# Tuning a nanobody against a bacterial WYL domain-containing protein

The target, a bacterial WYL domain-containing protein: MQAKLLVDKKIMAHLVNSKKYYGLIEEVETDQGMELTFETEWISDGFPRWLITFADYATVLEPESLRIRLNELLVKMTD

The starting binder, a 120-residue nanobody: QVQLQESGGGLVQAGGSLRLSCAASGSTSSIRYVGWYRQAPGKEREQVAGINRSGLPYYADSVKGRFTISRDNDTVYLQMNSLKPEDTAVYYCAASLGYFGLSKGGYDYWGQGTQVTVSS

A model of the two together, with the target as the first chain:
Amino acid sequence: MQAKLLVDKKIMAHLVNSKKYYGLIEEVETDQGMELTFETEWISDGFPRWLITFADYATVLEPESLRIRLNELLVKMTD
Amino acid sequence: QVQLQESGGGLVQAGGSLRLSCAASGSTSSIRYVGWYRQAPGKEREQVAGINRSGLPYYADSVKGRFTISRDNDTVYLQMNSLKPEDTAVYYCAASLGYFGLSKGGYDYWGQGTQVTVSS
């Protein structure tokens, strides 16, 4: 399943190895940041938990199911 | 204590443009995410755009390429171009202490809304 993120350019140095581990398949520089496309089988657990570790520097462009899953995880963490 | 005030709504012809503003006041330093939502009569409220503290935007598919979200200090803007009658709704600004835009719930503060009406 594919996920697309927009990530702040300044955090990219911290993601060099982890982005590959989590299934990076495309990386495109844009005026607003780095668009990263991932192919992952862990869209419901490992991948969103990894994304939360740099949450200040990322937003989810696709899919909506990932945004919903992140919402679920964040609600549980604030309880 | 954060207060959000929307402005910039109004009546516009199809194809026209509007710029909405969301001014935040109070203890604004803890806000991490601001979203724009809309609710048309008889419909559920939906997120149309959002912006995080770093300025990274999110857009719903229905508005991509037509709407642009931006931030200047404590004010978040939504530039709406190529407006369509289906964009008619009350638009709400919402702010969160959390990191990601949420389709439902999780927002700590909401504005009162501003009406946008697009005539054909």

The site combines helical target residues (L51, I52, R67, L70, N71, L74, V75), strand residues (L6, V7, A58, T59, L61, E62) and loop residues (D8, Q32, A55, D56, Y57). Numbering runs sequentially along each chain and follows no antibody scheme.

All structures and binding changes here are computed, not measured. Each trial alters the incumbent, the best design so far, and is compared with it. Substitutions are always in the binder. The first incumbent is the starting nanobody, which the model cannot place confidently on the target.

## Y58->G

Q: Tell me plainly: is Y58->G predicted to help or harm binding?

A: Harm. Glycine removes an aromatic side chain from CDR2 and makes the backbone more flexible. Neither version has a reliable pose, so contacts cannot explain the decline. Y58 stays.

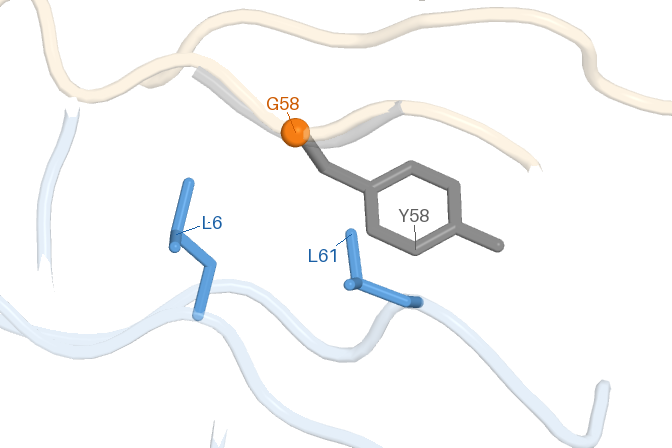
Y58->G near target L6 and L61, with the old binder laid onto the new pose; close-ups show old side chains in gray, new ones in orange and target residues in blue. Here and below, any dashes link polar atoms that lie close in one sampled model; the description keeps to bonds found in a majority of the models.

## L56->F

Q: Can you tell me, please, whether modelled binding gets worse or better with L56->F?

A: Worse, most likely. This CDR2 position stays hydrophobic but gains a larger, rigid ring. The placement is uncertain before and after, leaving the cause unknown. L56 stays.

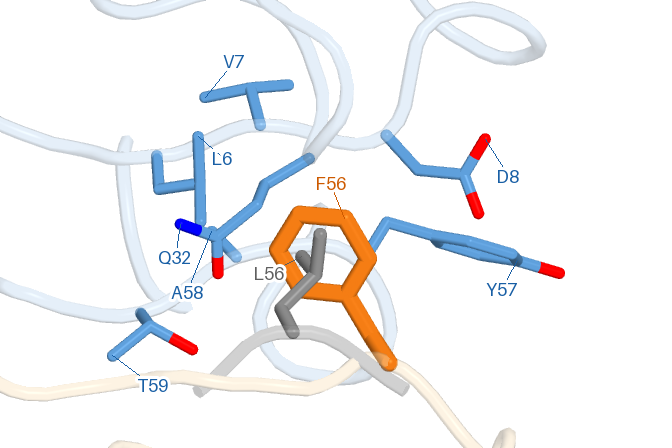
L56->F with target L6, V7, D8, Q32, Y57, A58 and T59.

## G98->L and F100->Y

Q: I'm tempted to drop G98->L with F100->Y. Would I miss a better binder?

A: Yes, keep it; it is predicted to bind better. A confident pose appears, with both CDR3 residues against the target. L98 rests on target N71. The Y100 ring lies against target A55, V60, R67, L70, N71 and L74, and its backbone hydrogen-bonds to N71.

The new hydroxyl also bonds to the backbone of target L51. Tyrosine seems well suited to a largely nonpolar surface with a backbone partner within reach, although the trial cannot divide the credit. Both substitutions enter the incumbent.

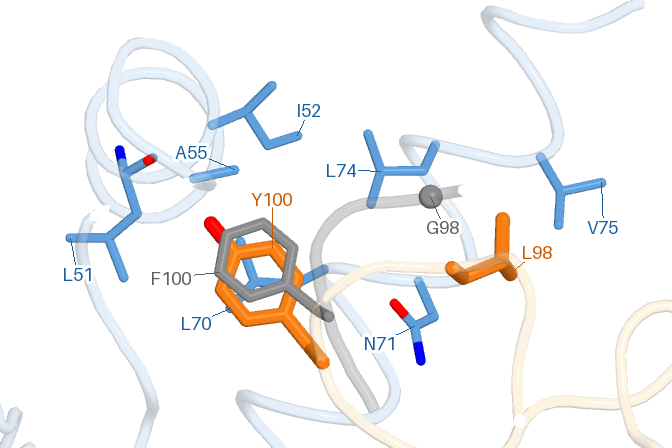
G98->L and F100->Y with target L51, I52, A55, L70, N71, L74 and V75.

## L56->R and Y100->P

Q: What's the computed binding outcome of L56->R with Y100->P?

A: A large reduction, and the pose becomes unreliable. In the incumbent, L56 nestles against target L6, Y57, A58 and T59. Arginine brings a charge to that fairly nonpolar patch, while proline removes Y100's ring and hydroxyl and constrains CDR3. Either could be responsible, and neither is kept.

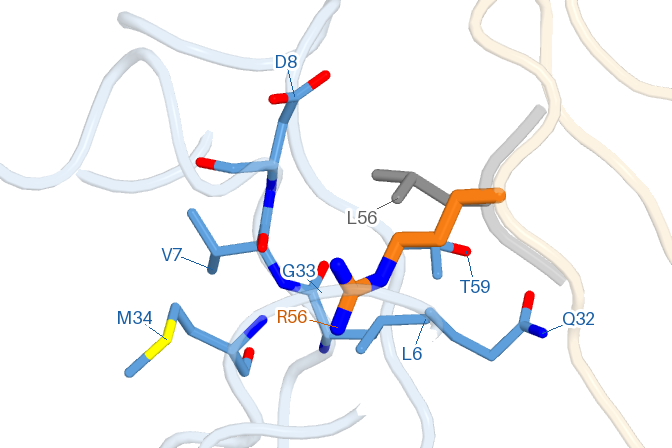
L56->R with target L6, V7, D8, Q32, G33, M34 and T59, the variant laid onto the earlier design's pose.

## Y58->F and Y100->H

Q: What is the expected affinity change for Y58->F with Y100->H?

A: A large decrease, with no dependable pose. Binder Y58 has been leaning on target L61 and R67, and phenylalanine preserves its ring. Histidine is shorter and more polar than Y100, making it the likelier culprit, but that is an inference. Both tyrosines stay.

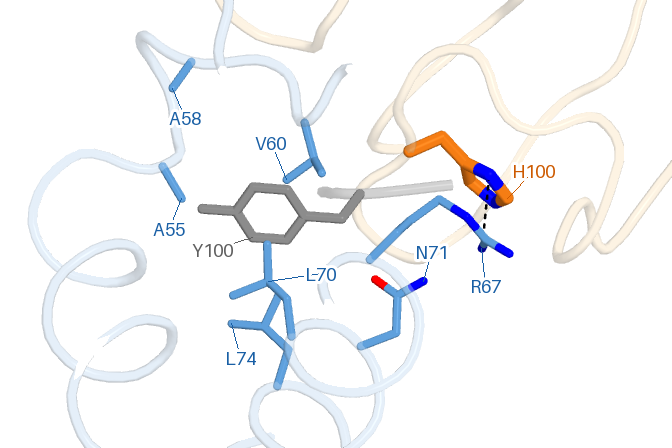
Y100->H with target A55, A58, V60, R67, L70, N71 and L74.

## P57->V and L102->Y

Q: I would be grateful to learn whether P57->V with L102->Y is expected to keep, gain or lose binding.

A: It is likely to lose a great deal. In the incumbent, P57 in CDR2 sits against target L6 and Q32, and L102 in CDR3 only grazes target N71. The variant has no settled pose. Valine might reshape one loop, or tyrosine crowd the other. The incumbent stands.

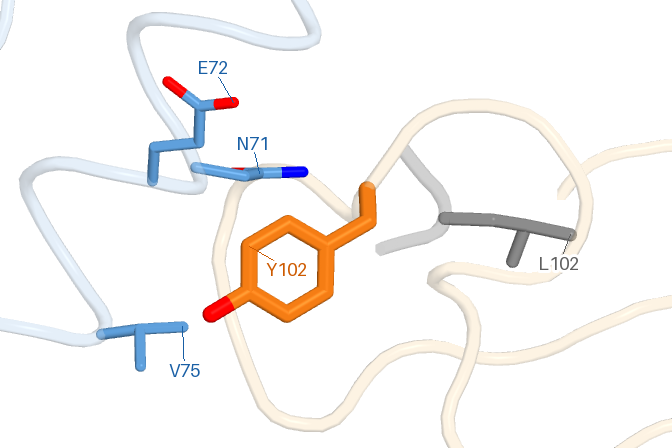
L102->Y with target N71, E72 and V75, the variant laid onto the earlier design's pose.

## S54->R and P57->A

Q: Tell me plainly: do S54->R and P57->A together help or harm predicted binding?

A: They help. In CDR2, S54 hydrogen-bonds to the backbone of target D56. The longer R54 instead forms a salt bridge with target D8, lies along target D56 and Y57, and hydrogen-bonds to that tyrosine, though it approaches the positive target K10.

A57 gives up proline's contact with target L6 and Q32 but makes a backbone hydrogen bond to Q32, plausibly because alanine has the amide hydrogen that proline lacks. Binder N52 moves its hydrogen bond from the backbone of target A58 to that of D56, and Y100 reaches target I52. Both substitutions are carried forward, their separate effects unknown.

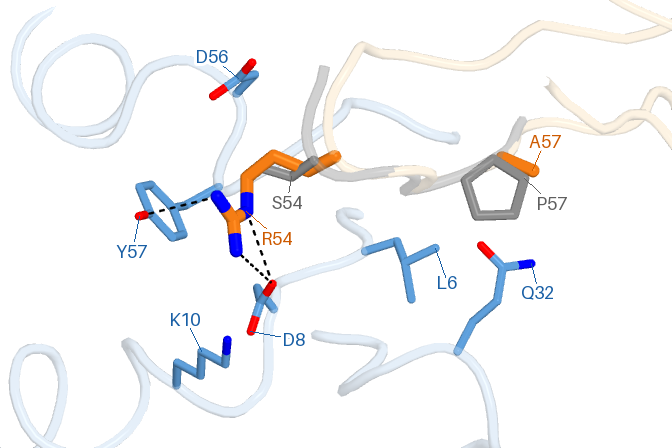
S54->R and P57->A with target L6, D8, K10, Q32, D56 and Y57.

## L98->I and L102->V

Q: Can you tell me, please, whether modelled binding gets worse or better with L98->I and L102->V?

A: Much worse, most likely. I98 touches target N71 and L74 as L98 does, and V102 trades a faint contact with N71 for a backbone hydrogen bond to target R67. However, Y100 loses its packing against target R67 and N71, and A57 its bond to target Q32. Side chains that branch near the backbone may shift CDR3 unfavorably. Both leucines stay.

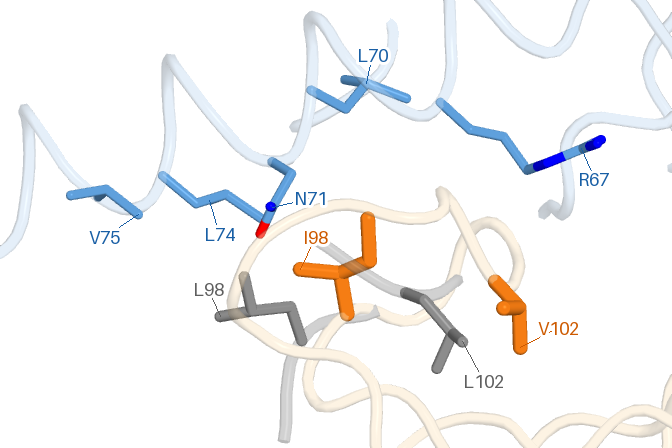
L98->I and L102->V with target R67, L70, N71, L74 and V75.

## R32->K

Q: I'm tempted to drop R32->K. Would that mean missing a better binder?

A: Yes; predicted binding improves. Neither residue at this CDR1 position touches the target consistently, so any effect is presumably indirect. Binder R54 switches its salt bridge from target D8 to D56 and leaves the vicinity of target K10. That may relieve repulsion, but the contacts do not show how lysine brings it about. K32 joins the incumbent.

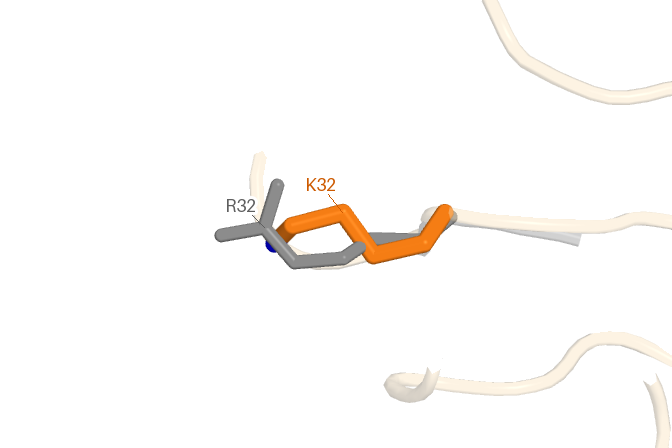
R32->K, with no target residue close enough to be drawn.

## R53->L and Y99->H

Q: What's the computed binding outcome of R53->L with Y99->H?

A: A steep reduction. R53 in CDR2 brushes target D56, whereas leucine finds no lasting contact. Y99 in CDR3 covers target A55, D56 and L74, while histidine retains only L74. Binder N52 stops packing against target D56, Y58 leaves target R67, and R54 drifts back toward target K10. Removing a positive charge beside an aspartate may contribute. Neither substitution is kept.

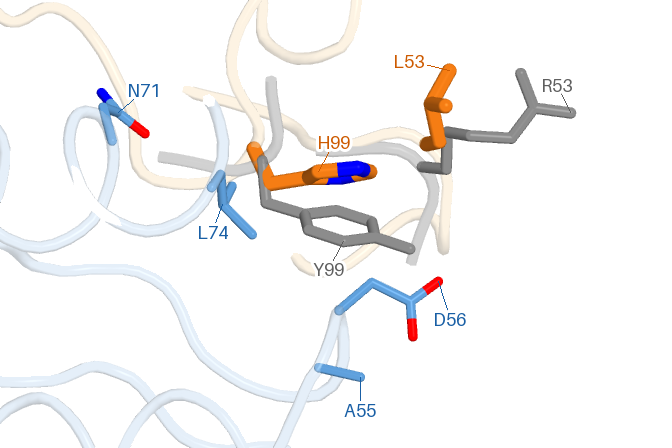
R53->L and Y99->H with target A55, D56, N71 and L74.

## Y99->T

Q: What is the expected affinity change for Y99->T?

A: None to speak of. Threonine keeps contact with target D56 but not A55 or L74, and binder N52 again loses its packing against D56. A large ring therefore seems dispensable here. That casts suspicion on R53->L in the previous trial, although histidine may have drawbacks of its own. The incumbent retains Y99.

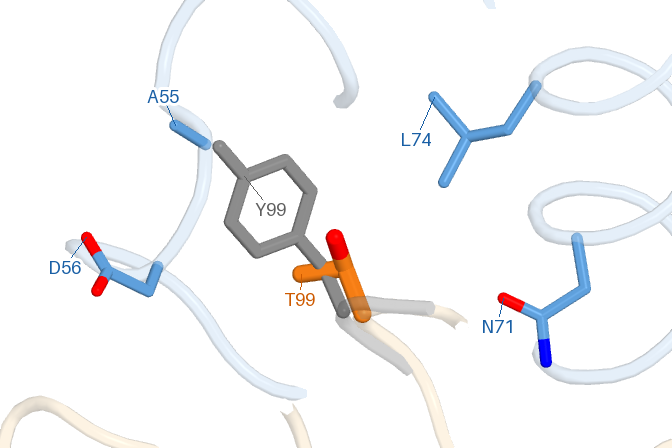
Y99->T with target A55, D56, N71 and L74.

## L98->N

Q: I would be grateful to learn whether L98->N is expected to keep, gain or lose binding.

A: It is likely to lose heavily. L98 now rests against target N71 and V75, while asparagine meets N71 and L74. Y100 loses its side-chain contact with N71, and R54 nears target K10. Asparagine resembles leucine in shape but is polar, so this helical surface probably prefers a hydrophobic partner. L98 stays.

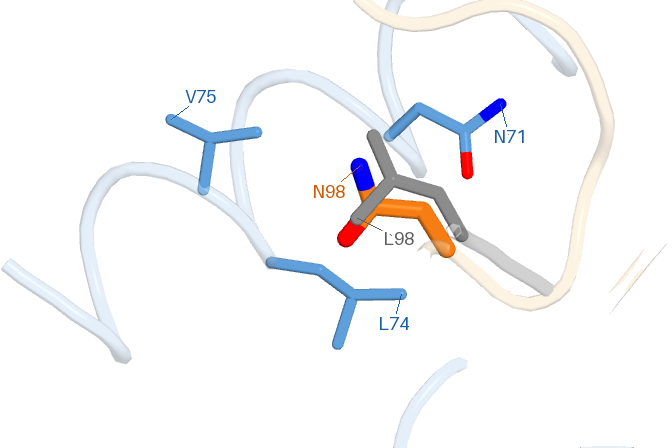
L98->N with target N71, L74 and V75.

## Y33->H and L97->F

Q: Tell me plainly: do Y33->H and L97->F together help or harm predicted binding?

A: They harm it badly. Y33 in CDR1 only skims target T59, and L97 in CDR3 has no regular target contact, yet the variant cannot be placed with confidence. These residues may support the loops, but the contacts offer no explanation. Both are left as they were.

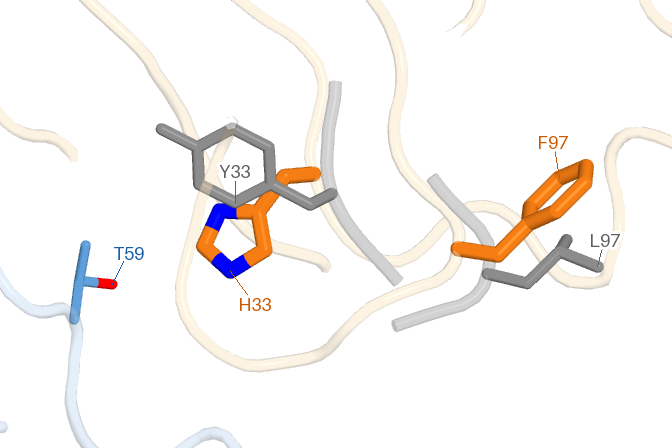
Y33->H and L97->F with target T59.

## A57->P and Y100->F

Q: Can you tell me, please, whether modelled binding gets worse or better with A57->P and Y100->F?

A: Far worse, most likely. Both restore starting residues. Proline regains contact with target L6 and Q32 but forfeits the backbone bond to Q32. F100 keeps much of the ring's packing and the backbone bond to target N71, but lacks the hydroxyl that in the incumbent bonds to the backbone of target A55.

Binder N52 also swings from target D56 back to A58, and R54 loses its salt bridge to D56. These polar links appear valuable, though neither reversal is tested alone. A57 and Y100 stay.

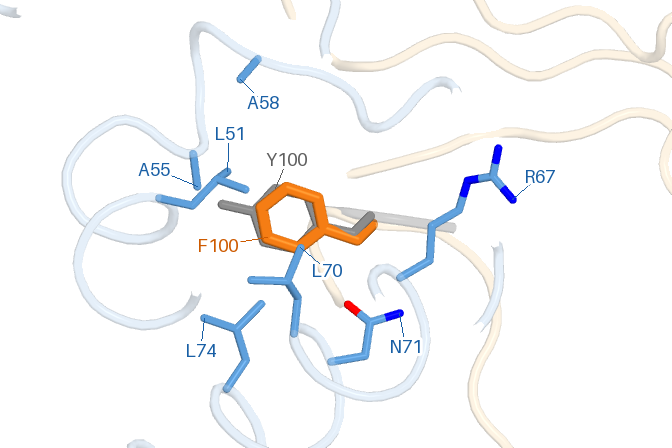
Y100->F with target L51, A55, A58, R67, L70, N71 and L74.

## L56->F and Y99->R

Q: I'm tempted to drop L56->F with Y99->R. Would I miss a better binder?

A: No, drop it; predicted binding falls sharply and the pose becomes uncertain. L56 fits against target L6, Y57, A58 and T59, and Y99 against target A55, D56 and L74. Phenylalanine at 56 already fared worse alone, which suggests a poor fit for the ring, but arginine at 99 could add to the loss.

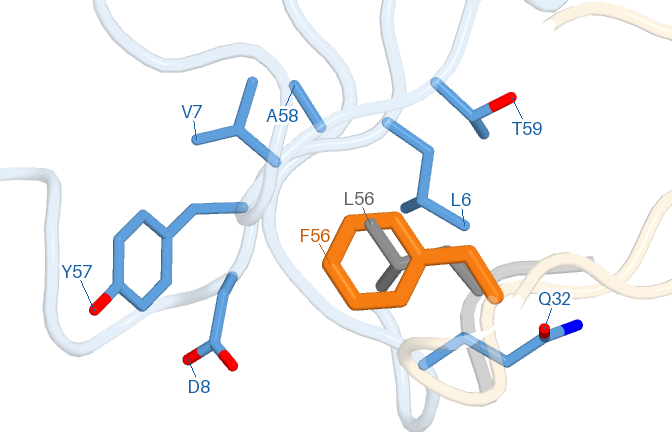
L56->F with target L6, V7, D8, Q32, Y57, A58 and T59.

## G101->S

Q: What's the computed binding outcome of G101->S?

A: A large reduction. Serine preserves this CDR3 residue's backbone hydrogen bond to target N71 and adds a side-chain bond to it, while binder R54 edges toward target K10. The local contacts do not explain the loss; perhaps the loop needs a backbone shape that glycine adopts most easily. G101 stays.

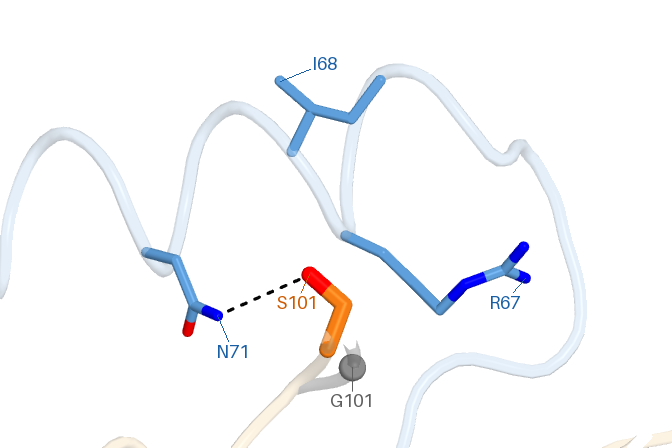
G101->S with target R67, I68 and N71.

## The final design

The best design carries R32->K, S54->R, P57->A, G98->L and F100->Y. It has a confident modelled interface and is predicted to bind far better than the start.

Its sequence: QVQLQESGGGLVQAGGSLRLSCAASGSTSSIKYVGWYRQAPGKEREQVAGINRRGLAYYADSVKGRFTISRDNDTVYLQMNSLKPEDTAVYYCAASLLYYGLSKGGYDYWGQGTQVTVSS

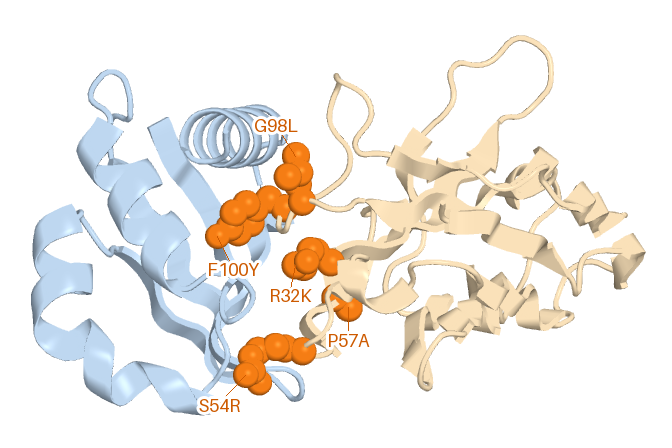
The final complex, with the target in pale blue, the binder in pale orange and side chains that differ from the start as orange spheres.

## What this target wants

The predictions favor a CDR3 that settles against the target's helices. Tyrosine at binder position 100 is central, offering a ring to target I52, A55, R67, L70, N71 and L74 and a hydroxyl to the backbone of A55. Leucine suits 98, beside target N71 and V75, and glycine suits 101, where the backbone bonds to N71. Binder Y107 also meets target V75, while position 99 tolerates threonine.

In CDR2, they favor arginine at 54 for target D56 and Y57, leucine at 56 for the patch around target L6, alanine at 57 for a backbone bond to target Q32, and tyrosine at 58 against target L61 and R67. Binder N52 adds a bond to the backbone of target D56. Away from the contacts, lysine is preferred to arginine at 32.

The predictions disfavor asparagine at 98, serine at 101, phenylalanine at 56 and glycine at 58, the last two tested alone only on the uncertain starting pose. Every replacement of Y100 also fares badly, though always alongside another substitution. Keeping binder R54 away from target K10 looks prudent. Framework D61 remains near the like-charged target E62, a possible weakness that no trial tests.